# Reading a nanobody interface on a tail fiber assembly protein

The starting design is a 117-residue nanobody set against a tail fiber assembly protein from Escherichia. Its CDR2 loop covers a largely aromatic surface, with CDR1 alongside, while CDR3 and parts of the framework touch neighboring patches. All structures and outcomes here are model predictions, untested by experiment.

Target: MMKYLYVNNLAYPYELQSLYVEKGEWPEEKGVDIDEVIFREYFYDTPPEGKYRCVGEDGLPAWADIPPPTREEQIASAETKKQQLINQANEYINSKQWPGKAAIGRL

Starting nanobody: DVQLVESGGGVVQPGGSLRLSCVASGYTSSIYAMGWYRQAPGKEREKVAHIFLRFLTLYADSAKGRFTISRDESKNTVYLQMNSLRPEDTAAYYCRATTTLRGLSYWGQGTLVTVSS

Structure prediction before any mutation:
């Protein structure tokens, strides 16, 4: 039994179709139906290393290679990580100085 | 890029409850799914709960009946309500988001949950 409509690289569950239609969020485009096995592989399970989901030539989900990041993307990512590390350091300092604060996770 | 920040971890006794939060920022209009994973020391990272779009939820067997994932309707925040906690739930809990166009994954830094008597 096909449980999902696959269109525009996304999967929409038929079981919940009425909710999506009510909210105006069910896709109007034609797509292909996929079963639970395909949905779990491409949407729920961890993608294969170095891969991302794309629309295959048959209209079904497929895996494609992730290209290396551009220099601009590398710079933007480094600035984001720098700010996150600053924020984590501040939270750690505050937790050591303020009893009862929860521990934060590590990267 | 999408950035994810988890919070709400802590130390709790068996049978207790915790509510984890994960706030997404950056290019959040691209998010298709959000979910929770966990990793105990010396173990592989495992799925806990996921929410796709707005309404579709999936749970690992270990979480069914005890954990509930939900999402703020107008915000890119996902919650994990953990009830009836057990020592084997002790782990670092990580938020993950996947994007609409390519299904790329983004991960948070984690929040520690310790369940001990």
């Amino acid at each position: 039994m096909m449980k999902y409509l696959y269109v525009n690289n996304l999967a929409y569950p038929y079981e919940l179709q009425s909710l999506y239609v009510e909210k105006g969020e069910w896709p109007e485009e034609k797509g292909v139906d996929i079963d639970e096995v395909i949905f779990r592989e491409y949407f729920y399970d961890t993608p294969p290393e170095g891969k991302y989901r794309c629309v295959g030539e048959d209209g079904l989900p497929a895996w494609a290679d992730i290209p290396p990041p551009t220099r601009e993307e590398q710079i933007a990512s480094a600035e984001t990580k720098k700010q996150q590390l600053i924020n984590q350091a501040n939270e750690y300092i505050n937790s050591k100085q303020w009893p009862g604060k929860a521990a934060i996770g590590r990267l | 890029d999408v950035q994810l920040v988890e919070s709400g971890g802590g130390v709790v006794q068996p049978g207790g409850s915790l509510r984890l939060s994960c706030v997404a920022s950056g290019y959040t209009s691209s998010i298709y799914a959000m979910g929770w994973y966990r990793q105990a020391p010396g173990k592989e990272r495992e799925k806990v709960a996921h929410i796709f779009l707005r309404f579709l939820t999936l749970y690992a067997d270990s979480a069914k009946g005890r954990f509930t994932i939900s999402r703020d309707e107008s915000k890119n925040t996902v919650y994990l309500q953990m009830n009836s906690l057990r020592p084997e739930d002790t782990a670092a809990y990580y938020c993950r988001a996947t994007t609409t166009l390519r299904g790329l994954s983004y991960w948070g830094q984690g929040t520690l949950v310790t369940v001990s008597s």

Numbering runs sequentially along each chain, without an antibody scheme. Each design makes replacements in the reference, the best binder so far, and is compared with it.

## F to L at position 52, L to F at 53, R to W at 102, G to V at 103

Binder F52 rests on target F39, F43 and Y44, and binder L53 on target Y12 and Y20. Binder R102 meets target Y52 and pairs backbones with target R53, which binder G103 grazes. Are these predicted gain-of-affinity replacements?

No, predicted affinity falls sharply. No reliable pose emerges, and the blame cannot be apportioned.

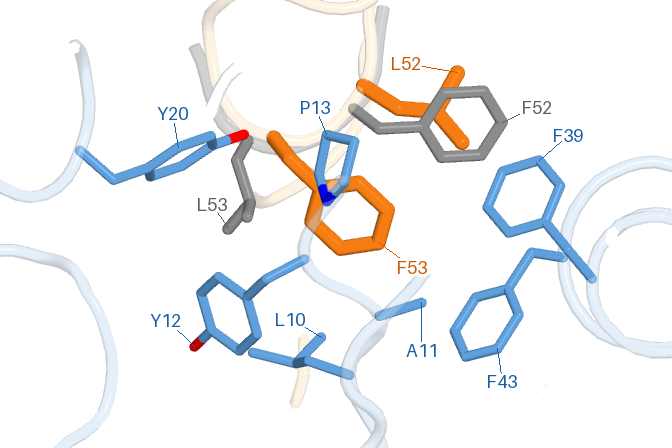
L to F at 53 and F to L at 52 near target Y12, Y20, F39 and F43, with old side chains gray, new ones orange and target residues blue. The close-ups each come from a single predicted structure, whose polar contacts are dashed; some don't hold up in repeat predictions, and the text doesn't count them.

## H to F at position 50, F to V at 52, Y to K at 59, L to V at 101

Binder H50 and F52 press on target Y44, which binder Y59 brushes. The backbone of binder L101 hydrogen-bonds to target N9. Are these replacements likely to reinforce the interaction?

No, it is likely to be badly undermined, and the pose becomes uncertain. Losing the ring at binder position 52 again may contribute.

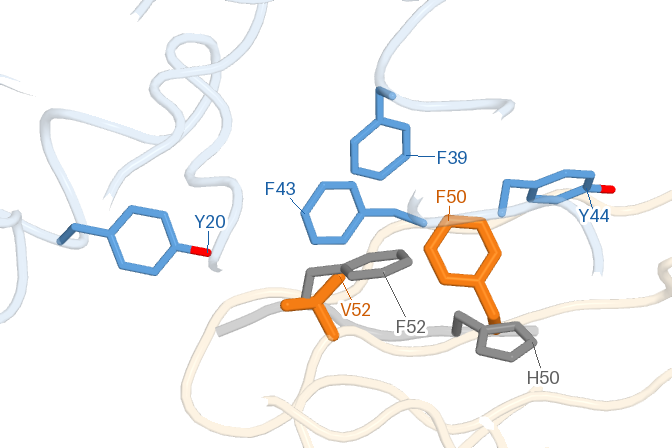
F to V at 52 and H to F at 50, near target F39, F43 and Y44.

## Y to I at position 32

Binder Y32 lies against target L10 and F43 and hydrogen-bonds to the backbone of target A11. How should this design rank against the reference?

Below it in predicted binding. Isoleucine keeps only target L10, and the binder shifts, breaking the salt bridge from its K47 to target D45. The shorter side chain probably cannot span this site.

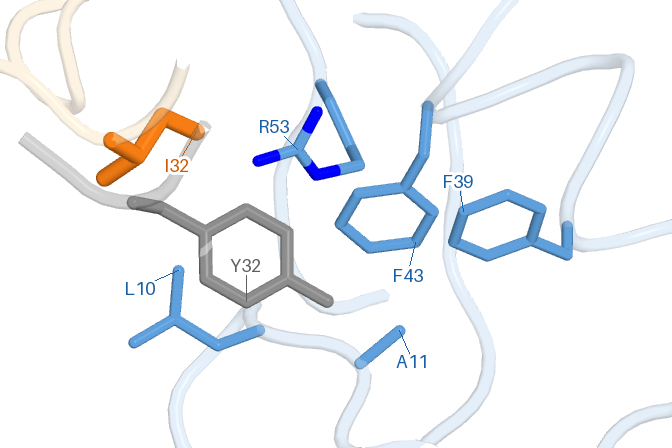
Y to I at 32, near target L10, A11 and F43.

## Y to W at position 59, R to L at 102

Binder Y59 skims target Y44, while binder R102 engages target Y52 and R53. What is the expected consequence for binding?

Greatly reduced binding is predicted. Without a dependable pose, the contacts offer no explanation.

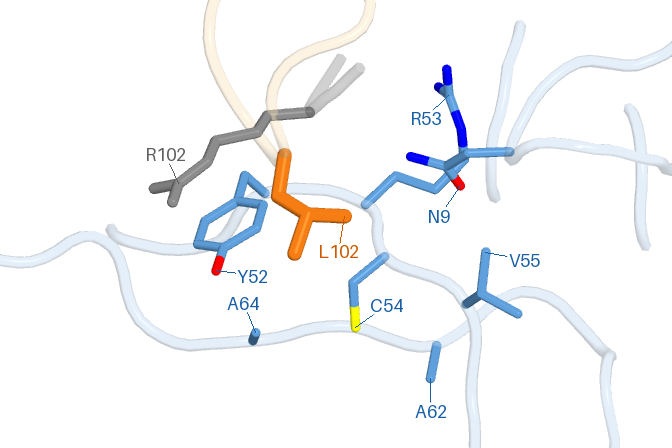
R to L at 102, laid onto the reference pose near target Y52 and R53.

## Y to G at position 32, L to I at 53, L to D at 58, R to K at 102

Binder Y32 contacts target L10, A11 and F43. Binder L53, L58 and R102 lean on target Y12 and Y20, Y44, and Y52, respectively. Do these replacements make a weaker predicted binder?

Yes, far weaker, with no settled pose. Removing a ring and putting charge against an aromatic surface are both plausible costs.

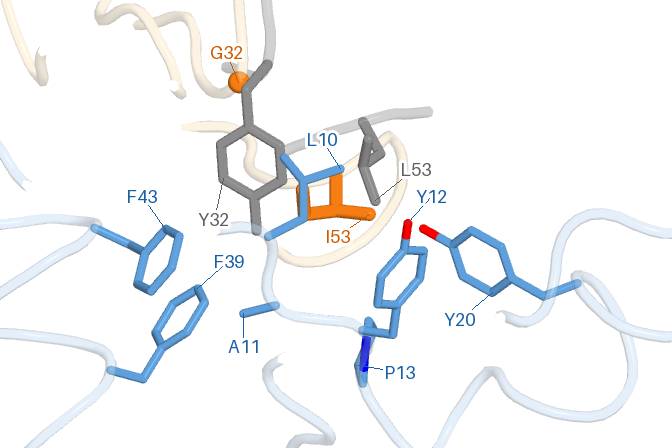
L to I at 53 and Y to G at 32, near target L10, Y12, Y20 and F43.

## L to W at position 58

Binder L58 sits against target Y44. Is tryptophan a predicted gain-of-affinity replacement?

No, predicted affinity drops steeply and the pose is unresolved. The space probably suits a compact hydrophobic side chain.

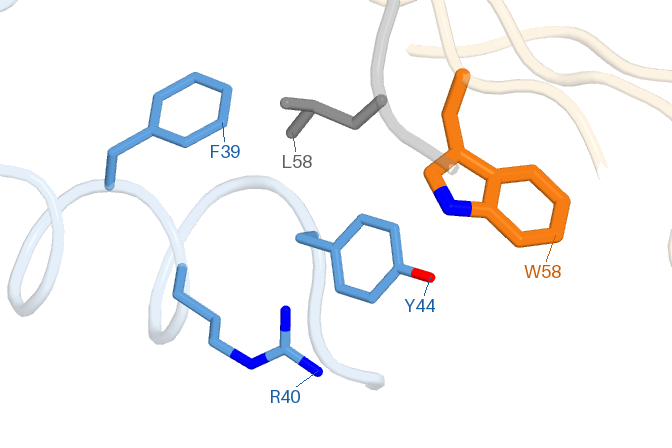
L to W at 58, near target F39, R40 and Y44.

## R to N at position 54

Binder R54 forms a salt bridge with target E25, close to the like-charged target K23. Is asparagine likely to reinforce the interaction?

No, it likely undermines it, and no trustworthy pose remains. Short and neutral, asparagine presumably cannot replace the charge pairing.

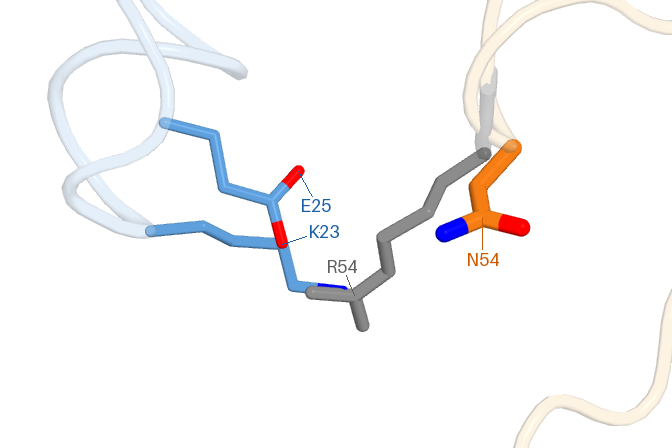
R to N at 54, near target K23 and E25.

## Y to W at position 32

Binder Y32 offers its ring to target L10 and F43 and a hydrogen bond to target A11. Where should this design rank?

About level with the reference in predicted binding. Tryptophan keeps that packing and reaches target R53, but the A11 bond and CDR3's backbone bonds disappear. Given isoleucine's result, a large ring seems to matter more than the hydroxyl.

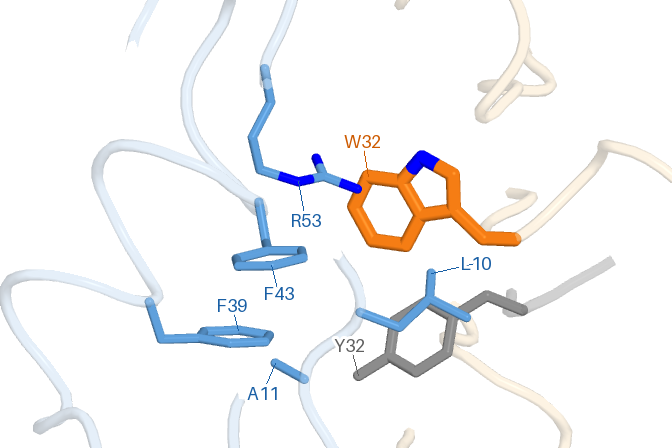
Y to W at 32, near target L10, A11, F43 and R53.

## F to Y at position 55

Binder F55 nestles against target L19, Y20 and K23. What should the added hydroxyl do to binding?

Enhanced binding is predicted, and this design becomes the reference. Tyrosine keeps target L19 and Y20, while binder R54 no longer sits near target K23. Less repulsion may help, as may a polar tip at this charged edge.

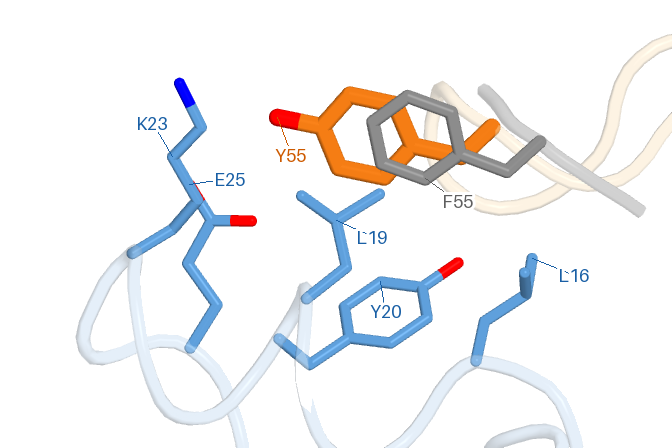
F to Y at 55, near target L19, Y20, K23 and E25.

## Y to W at position 32, Y to T at 55, L to F at 58, Y to G at 59

Binder Y32 touches target L10, A11 and F43, and binder Y55 covers target L19 and Y20. Binder L58 and, faintly, Y59 meet target Y44. Is this design a weaker predicted binder?

Yes, much weaker, with no credible pose. Tryptophan at 32 was tolerated alone, so suspicion falls on the other replacements.

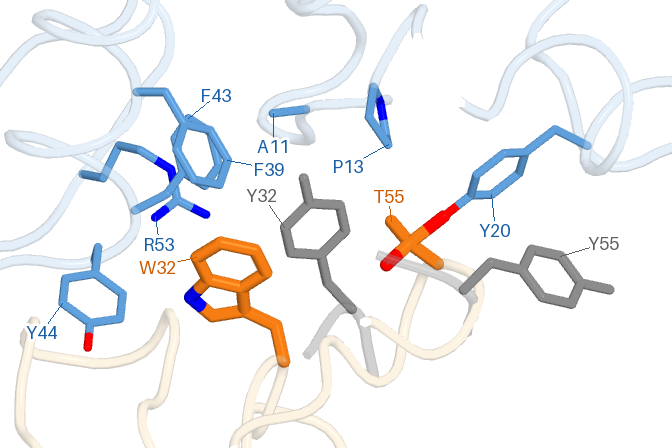
Y to W at 32 and Y to T at 55, with target A11, Y20, F43 and R53.

## R to K at position 96, T to S at 99

Binder R96 only brushes target Y44 and P47, and binder T99 target R53. Are these predicted gain-of-affinity replacements?

Yes, predicted affinity improves, and both enter the reference. Neither new residue makes steady target contact, but the pose shifts. Binder Y32 now hydrogen-bonds to target R53 and binder Y55 to target E25, though binder K47 loses its salt bridge. The benefit appears indirect.

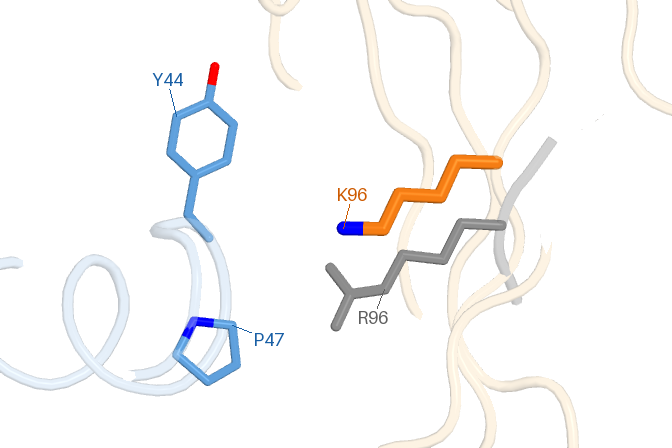
R to K at 96, near target Y44 and P47.

## F to Y at position 52

Binder F52 occupies the aromatic patch around target F39 and F43. Is tyrosine likely to reinforce the interaction?

Yes, it likely does, and it joins the reference. The ring retains those partners, gives up target Y44 and hydrogen-bonds to the backbone of target A11. A hydroxyl is usually costly to bury, and finding a partner probably makes this one worthwhile.

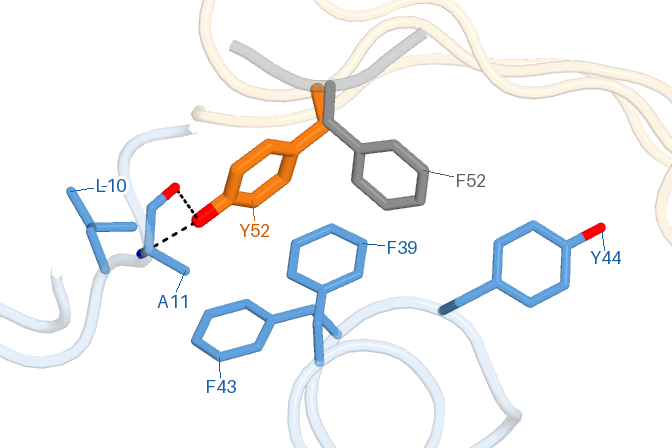
F to Y at 52, near target A11, F39, F43 and Y44.

## Y to W at position 55, L to H at 104

Binder Y55 lies on target L19 and Y20 and hydrogen-bonds to target E25. Binder L104 now lacks a steady partner. How should this design rank?

Below the reference in predicted binding. Tryptophan keeps the hydrogen bond and reaches target K23, while histidine grazes target E73. These contacts do not explain the decline.

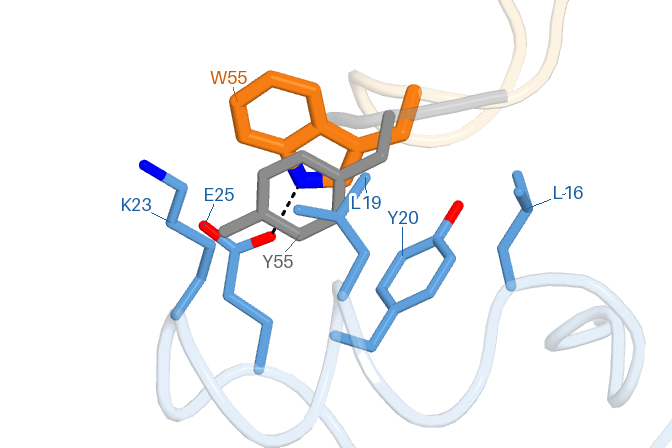
Y to W at 55, near target L19, Y20, K23 and E25.

## G to M at position 103

Binder G103 makes only glancing contact with target Y52. What binding consequence is expected?

Reduced binding is predicted, even though methionine settles against target Y52 and R53. The contacts leave this unexplained, so added packing alone is no guarantee.

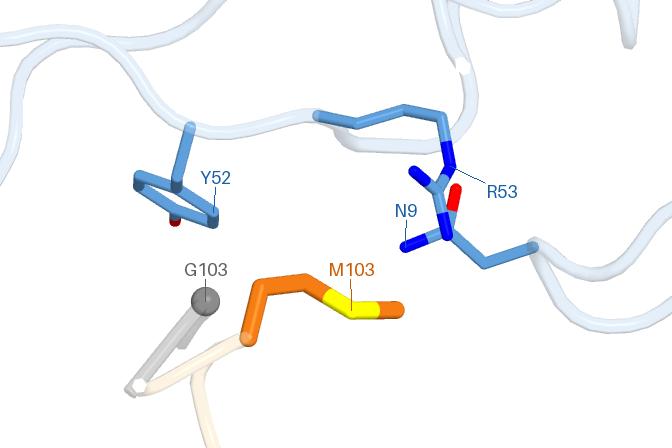
G to M at 103, near target Y52 and R53.

## T to I at position 28

Binder T28, in CDR1, has no lasting target contact. Does isoleucine make a weaker predicted binder?

No, predicted binding is essentially unchanged, presumably because isoleucine also stays clear of the target. The reference keeps threonine.

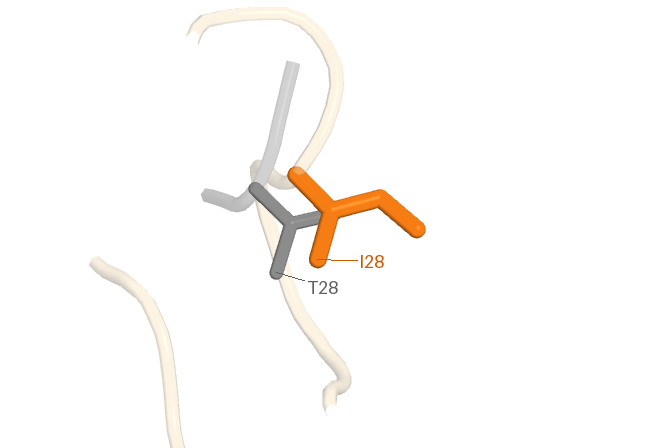
T to I at 28, with no target residue close enough to draw.

## A to L at position 33, R to K at 54, R to Y at 102, G to M at 103

Binder A33 has no steady partner, and binder R54 pairs with target E25. Binder R102 now rests on target P67 and forms a salt bridge with target E73, while binder G103 skims target Y52. Are these predicted gain-of-affinity replacements?

Yes, predicted affinity improves, and all enter the reference. Leucine grazes target F43, lysine preserves the E25 salt bridge, and tyrosine covers target Y52 and P67. Methionine lies among target P47, Y52, R53 and W63. It hurt alone, so its neighbors may let it seat differently, but no single replacement earns the credit.

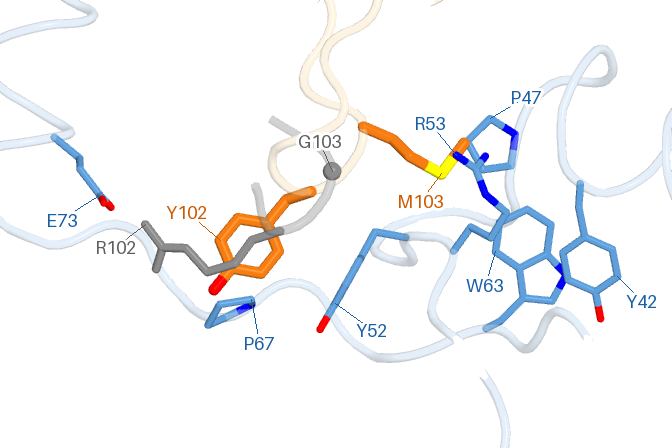
R to Y at 102 and G to M at 103, near target P47, Y52, R53, W63 and P67.

## Y to T at position 32, Y to K at 59

Binder Y32 touches target L10 and hydrogen-bonds to target R53, while binder Y59 brushes target Y44. Are these replacements likely to reinforce the interaction?

No, it is likely to be severely undermined, and the pose is indeterminate. That fits a need for a ring at 32, though every design altering position 59 has also fared very poorly.

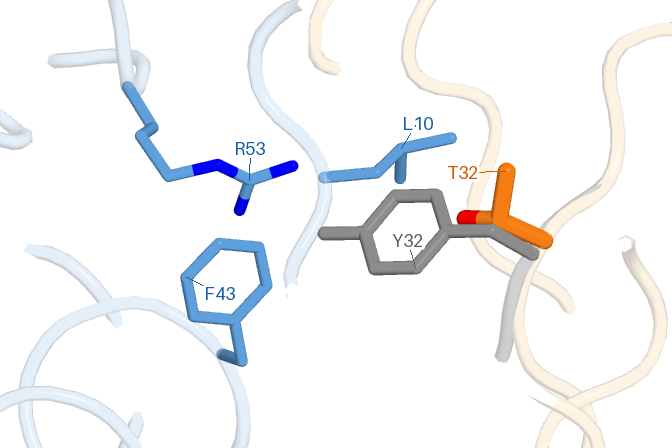
Y to T at 32, laid onto the reference pose near target L10, F43 and R53.

## Y to R at position 102

Binder Y102 spreads over target Y52 and P67. How should restoring arginine rank?

Roughly level with the reference in predicted binding, so tyrosine stays. Arginine covers the same partners, suggesting that either long, flat-ended side chain serves and that tyrosine was not essential to the earlier gain.

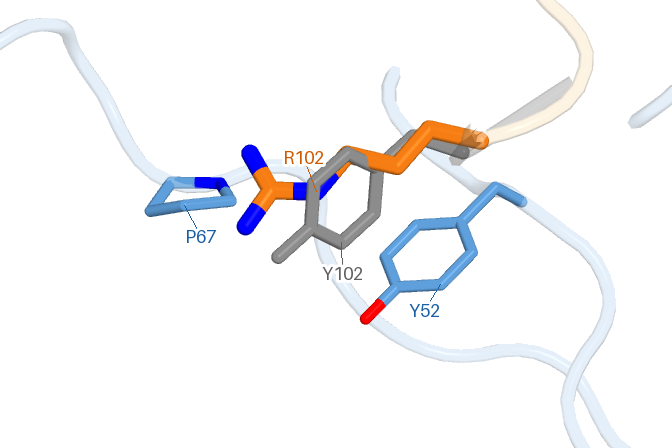
Y to R at 102, near target Y52 and P67.

## What this target wants

The best design carries L33, Y52, K54, Y55, K96, S99, Y102 and M103. It is predicted to bind far better than the start, with a confidently modelled interface.

Final nanobody: DVQLVESGGGVVQPGGSLRLSCVASGYTSSIYLMGWYRQAPGKEREKVAHIYLKYLTLYADSAKGRFTISRDESKNTVYLQMNSLRPEDTAAYYCKATSTLYMLSYWGQGTLVTVSS

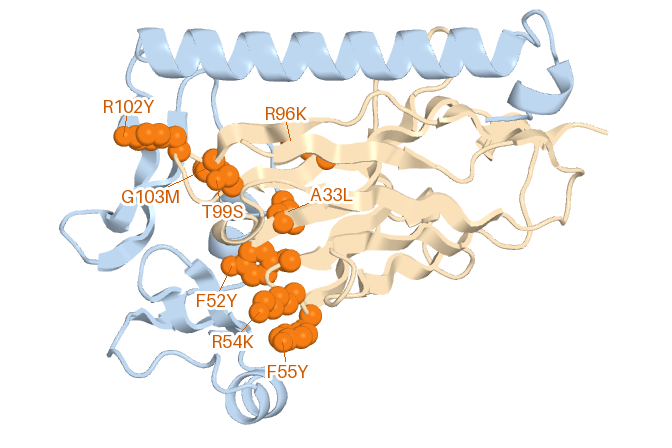
The final complex, with the target pale blue, the binder pale orange and side chains that differ from the start as orange spheres.

The predictions favor an interface centered on CDR2. Binder position 52 does best with tyrosine, packing on target F39 and F43 and bonding to target A11. Position 54 wants a positive charge for target E25, and position 55 a tyrosine over target L19 and Y20. Binder leucines 53, 56 and 58 supply hydrophobic packing, while framework K47 again pairs with target D45.

Outside CDR2, the predictions favor a large aromatic at binder position 32 and tyrosine or arginine at 102. Methionine at 103 appears only in a successful combination. They argue against shrinking position 32, neutralizing 54 or enlarging 58, and suggest caution about removing the rings at 52 and 59.